# Reshaping a minibinder against a HEAT repeat protein

The target is a HEAT repeat domain-containing protein from Candidatus Micrarchaeota: MSSAIGLKKDKLTAELKDADKRIKLARKGDYIALLKFIDNNSVSPEDKYSSILELLKITNSRQVGFRGLEYLISCINSKYSEEERMDRMRTMLKEIISQQLNSPMVRKAALAELETIG

The starting design is a helical minibinder of 74 residues: PRERVRRLLRRLMRELRRAARELAKKGNEDAFFDFFVSLKRELKRAARRNGVSFREQQRFLYELRREYDRLISQ

The two are predicted to dock like this:
Amino acid sequence: MSSAIGLKKDKLTAELKDADKRIKLARKGDYIALLKFIDNNSVSPEDKYSSILELLKITNSRQVGFRGLEYLISCINSKYSEEERMDRMRTMLKEIISQQLNSPMVRKAALAELETIG
Amino acid sequence: PRERVRRLLRRLMRELRRAARELAKKGNEDAFFDFFVSLKRELKRAARRNGVSFREQQRFLYELRREYDRLISQ
């Protein structure tokens, strides 16, 4: 349980719980908090990506969900070559679609993006 | 065709700013968000209709989202 992998999972769980509390409290405030998190240069791009991916699986905020999805899409578009980009995009979108528990609109948006990719 | 989509983007920006004054001012944040989503959809369709590349489409959508973020943060 004390492996580096286990420590990474524990951090992620804490971030998910913190994000969930904020989402339950206020919709506008949670959107602005997400914008501040994205703009925080002290957080690595990898940590931003994984945190937002997990947030999308549990959020019940339409605004947070759509903004987070756009962020993940932009990360893949900027990071990967054309050959790799589409497979990475499909994998990410399918994961969101299969795991989205709280917002049908976010699932629909992810499905629409997946269909656009073809 | 790219200029046609850019002109549409400028019009959608104006509509978004007007909606911010009307809907967000009255606390109708869900309605403001739904309006933004409808504008995004319109821009996507126009970009496809005009044969704009996927990358340029994403650039136009990014600009519209940046304006939404600015307006919601006021």

The site is a helical surface where the target's aromatic Tyr31 and Phe66 sit among charged residues, including Arg62, Arg67, Glu70 and Glu113. The binder meets it with helices 2 and 3. Every structure and binding effect here comes from computer prediction, with no laboratory test behind it.

Each mutant is made from, and compared with, the best design so far, called the current lead. Edits are always to the binder, and target residues are identified as such.

## Around the target's Glu113

Is p.Phe54Tyr bad news for binding? No, it is predicted to be very good news. Phe54, on helix 3, only grazes the target's Asn77, whereas Tyr54 packs against the target's Met86 and hydrogen-bonds to its Glu113. The added hydroxyl probably gives the ring a polar anchor beside a hydrophobic patch. This mutant becomes the current lead.

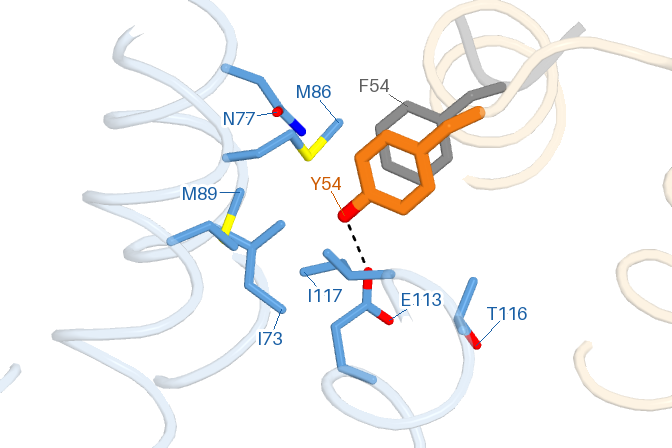
p.Phe54Tyr near the target's Met86 and Glu113, with the old side chain gray, the new one orange and target residues blue. Here and below, any dashes link polar atoms that lie close in one sampled model; the text goes by what most predictions agree on, which may be fewer bonds.

Does adding p.Lys44Arg and p.Gln58Arg make a stronger or weaker binder? Stronger, by prediction. On helix 2, Arg44 keeps the lysine's salt bridge to the target's Glu113. On helix 3, Gln58 makes only glancing contact, but Arg58 bridges to the target's Glu70 and Glu113 and packs against the latter. Binder Arg65 loses its own bridge to that Glu70. More positive charge between acidic residues plausibly helps, though neither edit is tested alone. Both carry forward.

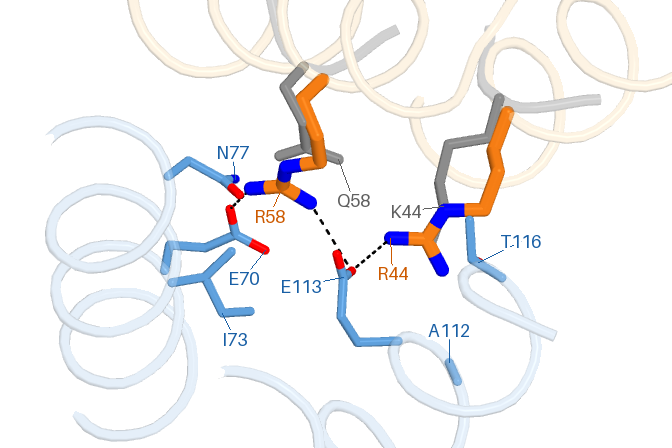
p.Gln58Arg and p.Lys44Arg with the target's Glu70, Glu113 and neighbors.

## The target's Tyr31 and Phe66

Could p.Val37Met with p.Ile72Met give a tighter hold? Yes, the modelled hold is tighter. On helix 2, Val37 touches the target's Phe66 and Met105, while Met37 keeps only the Phe66 contact. On helix 3, Met72 packs on the target's Tyr31, as isoleucine does.

Elsewhere, binder Arg65 gains packing on the target's Phe66 and regains its bridge to Glu70. Binder Lys40 loses its bridge to that glutamate, and Arg58 stops packing on the target's Glu113. Flexible methionines may fit the aromatic rings better, but the contacts give no clear explanation. Both edits join the current lead.

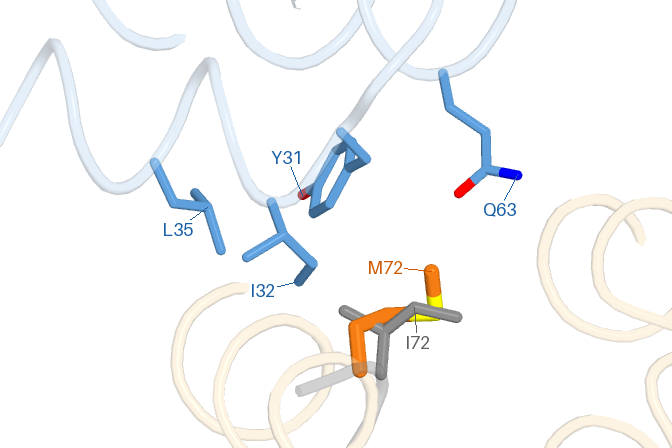
p.Ile72Met beside the target's Tyr31, Ile32, Leu35 and Gln63.

Do p.Glu22Arg and p.Tyr68Lys push affinity up or down? Predicted affinity goes far down. Position 22, on helix 1, has no lasting target contact either way. Tyr68, on helix 3, packs on the target's Tyr31 and hydrogen-bonds to its Gln63; Lys68 only hydrogen-bonds to that Tyr31. Binder Arg65 also loses its bridge to the target's Glu70, though Arg58 regains packing on Glu113. The missing ring is a likely contributor, and the current lead stays.

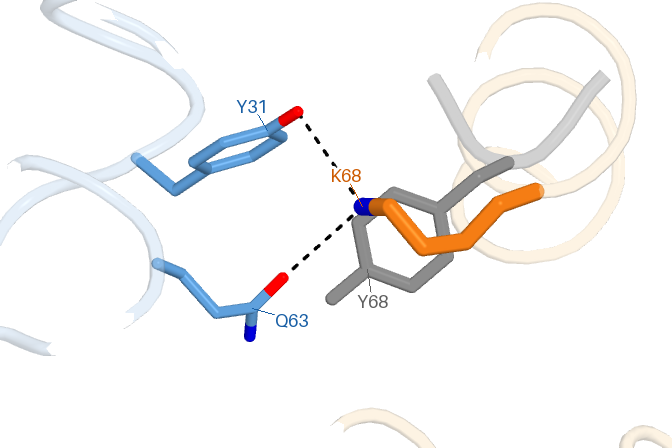
p.Tyr68Lys with the target's Tyr31 and Gln63.

Do p.Phe33Val and p.Gln57Val spell trouble for binding? Yes, serious trouble in the prediction, which finds no reliable bound arrangement. In the current lead, Phe33 on helix 2 lies against the target's Arg62, Gln63, Phe66 and Met105, while Gln57 on helix 3 just brushes the target's Thr116. Valine is probably too small to replace the ring, although the edits cannot be separated.

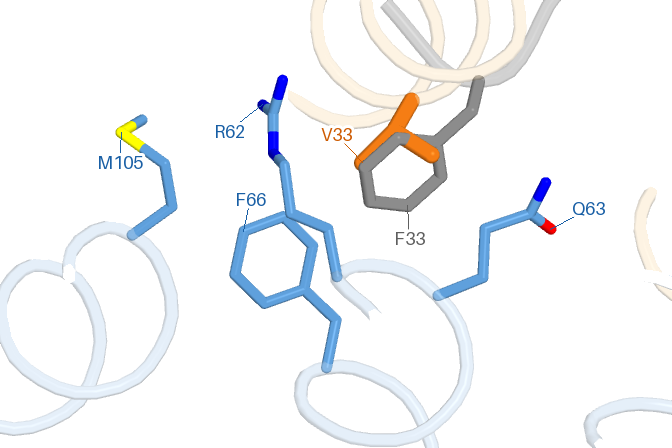
p.Phe33Val among the target's Arg62, Gln63, Phe66 and Met105.

## Along helices 2 and 3

Is the mutant with p.Arg59Glu and p.Glu63Arg a stronger or weaker binder? Neither: it is computed to be about on par. These helix 3 positions make no steady target contact before or after, and the swap preserves net charge, which may be why it passes unnoticed. The current lead is unchanged.

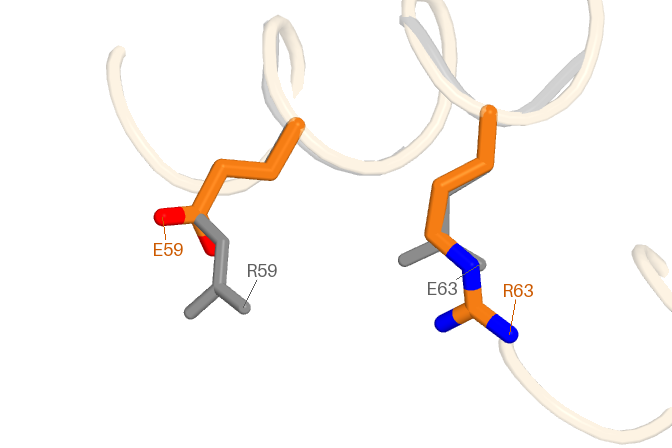
p.Arg59Glu and p.Glu63Arg, with no target residue close enough to draw.

Could p.Phe33His and p.Arg58Lys tighten the hold? No, the expected hold is much looser, and the binder cannot be placed with confidence. Histidine is smaller and more polar than the phenylalanine covering the target's Phe66 and Met105. Lysine stays positive but lacks the broad guanidinium group with which Arg58 spans the target's Glu70 and Glu113. Either change could be responsible.

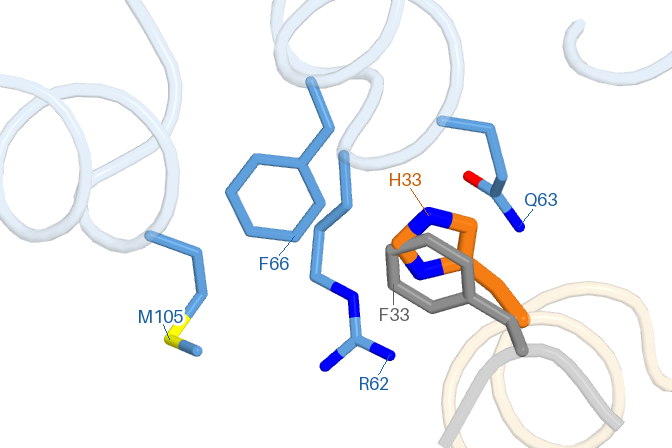
p.Phe33His with the target's Arg62, Gln63, Phe66 and Met105.

Which way do p.Lys40Tyr and p.Arg65Val move affinity? Sharply down in the model, leaving no trustworthy complex. In the current lead, Lys40 on helix 2 packs on the target's Phe66. Arg65 on helix 3 lies against the target's Phe66, Arg67 and Glu70, pairing with the glutamate despite the like charge next door. Both edits remove a long, positive side chain that seems suited to this mixed surface.

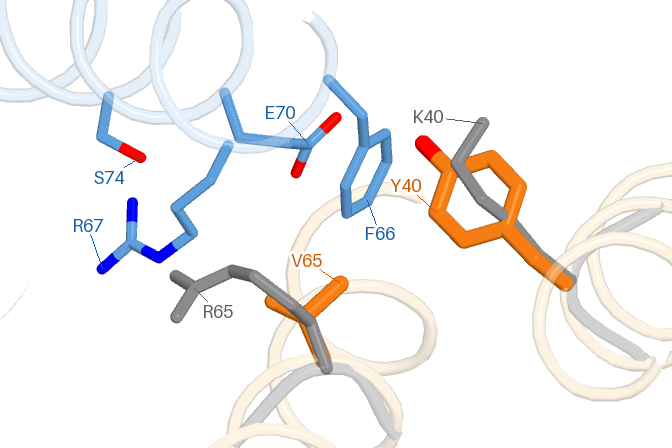
p.Arg65Val and p.Lys40Tyr, laid onto the earlier design's pose, near the target's Phe66, Arg67 and Glu70.

Is p.Lys40Phe on its own bad news? Yes, the predicted loss is large, and the binder's placement is again uncertain. A ring might look like a natural partner for the target's Phe66, but it may crowd a space that slender lysine fits, and it removes positive charge near the target's Glu70. Either reason could also apply to tyrosine here.

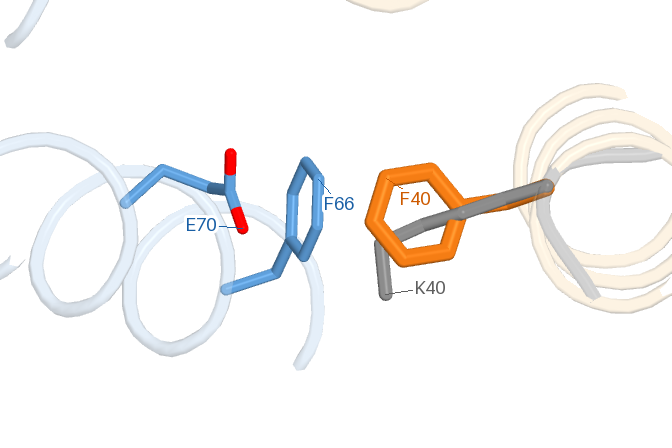
p.Lys40Phe, laid onto the earlier design's pose, beside the target's Phe66 and Glu70.

Does p.Tyr68Lys alone make a stronger or weaker binder? Weaker, the model says. Again, packing on the target's Tyr31 and the hydrogen bond to its Gln63 give way to a hydrogen bond with Tyr31, and binder Arg65 loses its bridge to the target's Glu70. The edit is therefore costly by itself. The earlier drop is larger, suggesting that p.Glu22Arg adds a penalty its contacts do not explain.

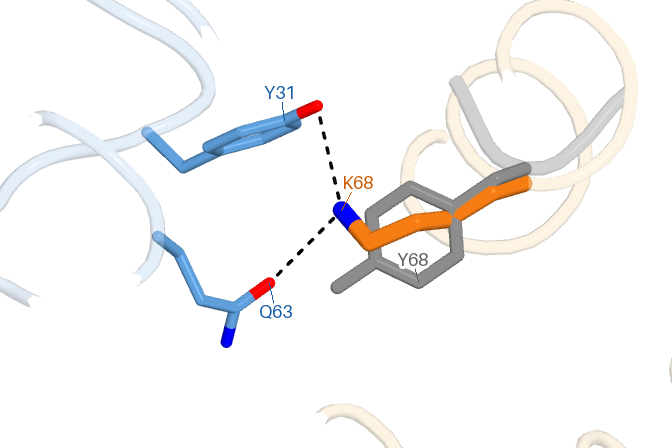
p.Tyr68Lys alone, next to the target's Tyr31 and Gln63.

## The edges of helix 2

Could p.Ala46Ser and p.Arg48Lys strengthen the grip? No, the predicted grip stays similar. Position 46 has no steady target contact as either residue, and Lys48 gives up only the faint touch of Arg48 on the target's Thr116. Little seems to be at stake, and neither edit is kept.

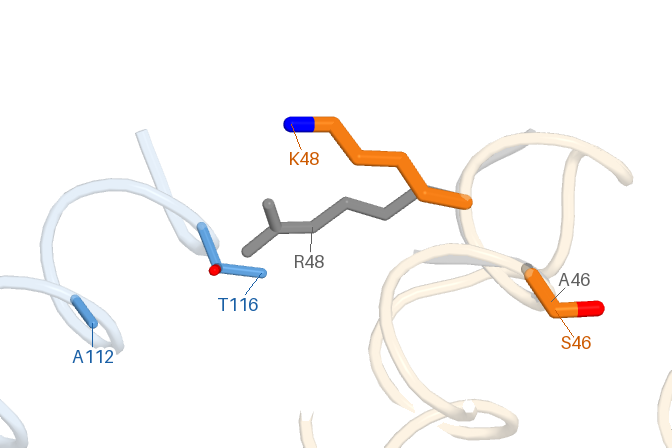
p.Arg48Lys and p.Ala46Ser, with the target's Ala112 and Thr116.

Do p.Glu29Leu and p.Met37Asn raise or lower affinity? They lower computed affinity a great deal. Glu29 hardly reaches the target's Gln63, while Leu29 makes a backbone hydrogen bond to it and packs on the target's Lys28. Asn37, however, loses methionine's contact with the target's Phe66. Binder Phe36 and Lys40 leave that ring too, and Arg44 loses its bridge to the target's Glu113. A short, polar residue at 37 may unsettle helix 2, though Leu29 could share the blame.

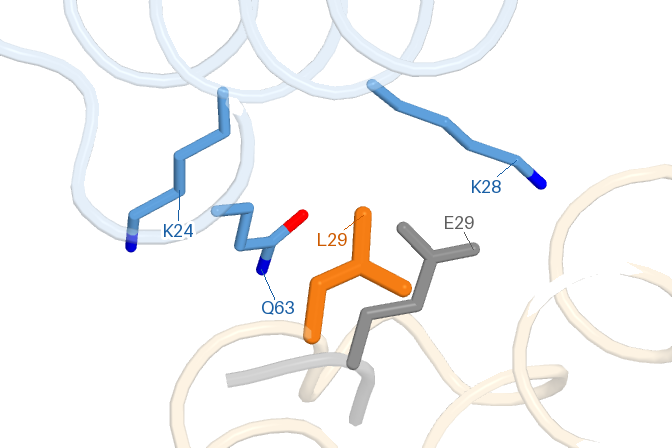
p.Glu29Leu near the target's Lys24, Lys28 and Gln63.

## Helix 3 and the target's acidic residues

Are p.Tyr54Leu and p.Met72Glu bad news for binding? Yes, very bad by prediction, and the binder shifts position. In the current lead, Tyr54 packs on the target's Met86, Glu113, Thr116 and Ile117, besides making its hydrogen bond. Leu54 holds none of these, and binder Arg58 loses its bridges to the target's Glu70 and Glu113. Glu72 still packs on the target's Tyr31, so position 54 looks the likelier cause.

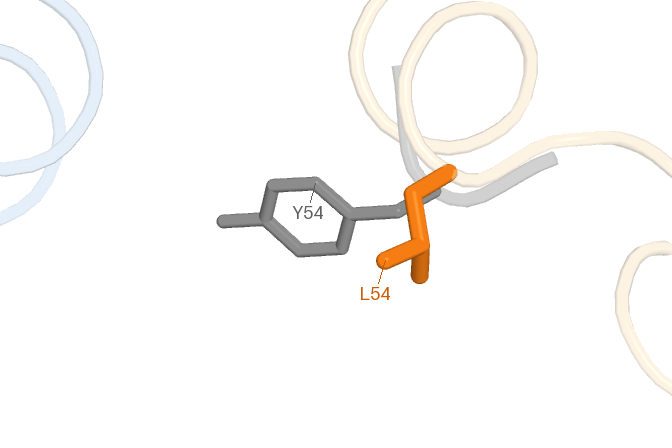
p.Tyr54Leu, with the old binder laid onto the new pose and no target residue near enough to draw.

Is the mutant with p.Tyr54Phe and p.Gln57His stronger or weaker? It is modelled as much weaker. Neither new residue keeps steady target contact. Binder Phe36, Arg44 and Arg58 also lose their links to the target's Phe66, Glu113 and Glu70, respectively. His57 may contribute, but the result agrees with the first mutant: the tyrosine hydroxyl appears to matter.

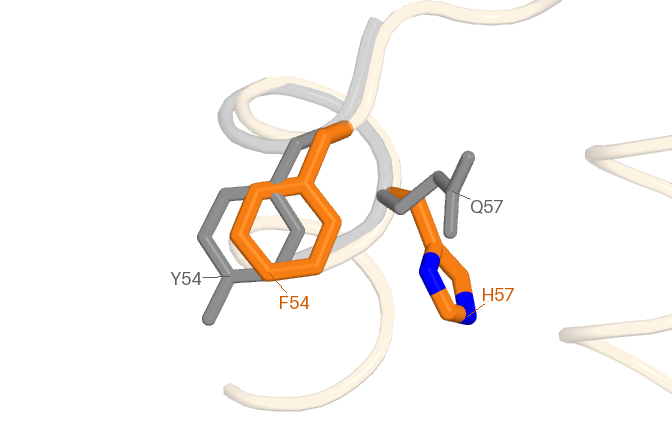
p.Tyr54Phe and p.Gln57His, with the old binder laid onto the new pose and no target residue in drawing range.

Could p.Arg58Asn and p.Tyr68Ile give a firmer hold? No, the predicted hold is far looser, with no dependable docking position. Asparagine is short and neutral, so it cannot form salt bridges with the target's Glu70 and Glu113. Isoleucine offers neither a ring for the target's Tyr31 nor a hydroxyl for its Gln63. Both losses probably count.

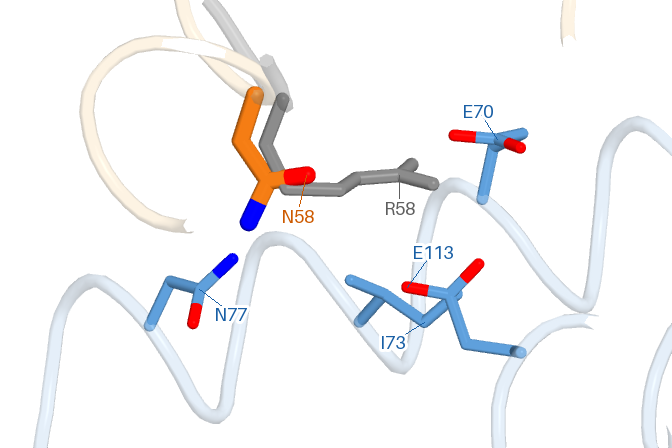
p.Arg58Asn with the target's Glu70, Ile73, Asn77 and Glu113.

Does p.Leu61Ala push affinity up or down? Far down, according to the model. Neither residue has steady target contact, yet binder Phe36 leaves the target's Phe66, and both Arg44's bridge and Tyr54's hydrogen bond to the target's Glu113 disappear. Leu61 may support the binder's own packing, keeping helices 2 and 3 aligned.

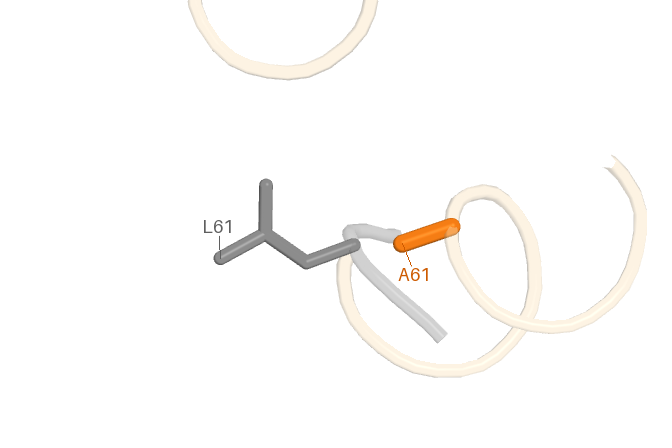
p.Leu61Ala, with no target residue close enough to show.

Do p.Tyr54His and p.Arg55Ala harm binding? Yes, the expected harm is large. Ala55 removes a positive charge close to the target's Arg85, which might ease repulsion, but neither it nor His54 makes steady contact. Binder Phe36 and Lys40 lose the target's Phe66, and Arg44 loses its bridge to Glu113. Histidine may be too short to stand in for tyrosine, though the alanine's share is unknown.

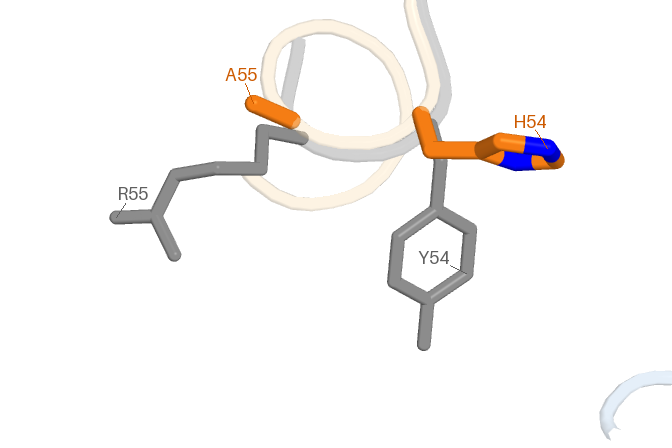
p.Tyr54His and p.Arg55Ala, with the old binder laid onto the new pose and no target residue nearby to draw.

## What this target wants

The best design carries p.Val37Met, p.Lys44Arg, p.Phe54Tyr, p.Gln58Arg and p.Ile72Met. It has a confidently modelled interface and is predicted to bind far better than the start.

Its sequence is: PRERVRRLLRRLMRELRRAARELAKKGNEDAFFDFFMSLKRELRRAARRNGVSYREQRRFLYELRREYDRLMSQ

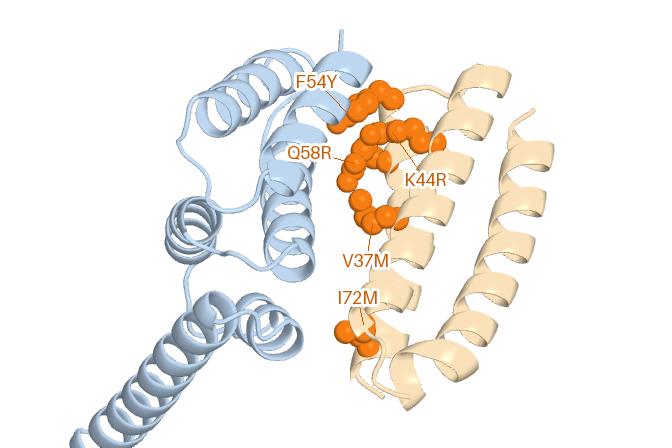
The final complex, with the target pale blue, the binder pale orange and side chains that differ from the start as orange spheres.

The predictions favor tyrosine at binder position 54, packing by the target's Met86 and Ile117 while hydrogen-bonding to its Glu113. They also favor arginines at 44, 58 and 65 facing the target's acidic Glu70 and Glu113.

Around the target's Phe66, the preferred design places hydrophobic Phe33, Phe36 and Met37 alongside flexible Lys40. At the target's Tyr31, it uses Tyr68, Asp69 and Met72. Binder Asp30 and Asp34 pair with the target's Arg62, and Asp69 with its Arg67, though these aspartates are never varied.

The predictions argue against an aromatic ring at 40, lysine at 68 and trimming Leu61 to alanine. Replacing Phe33, Tyr54 or Arg58 also looks risky, although that evidence comes from paired edits. Positions 46, 48, 59 and 63 tolerate the paired changes tried, with no predicted gain.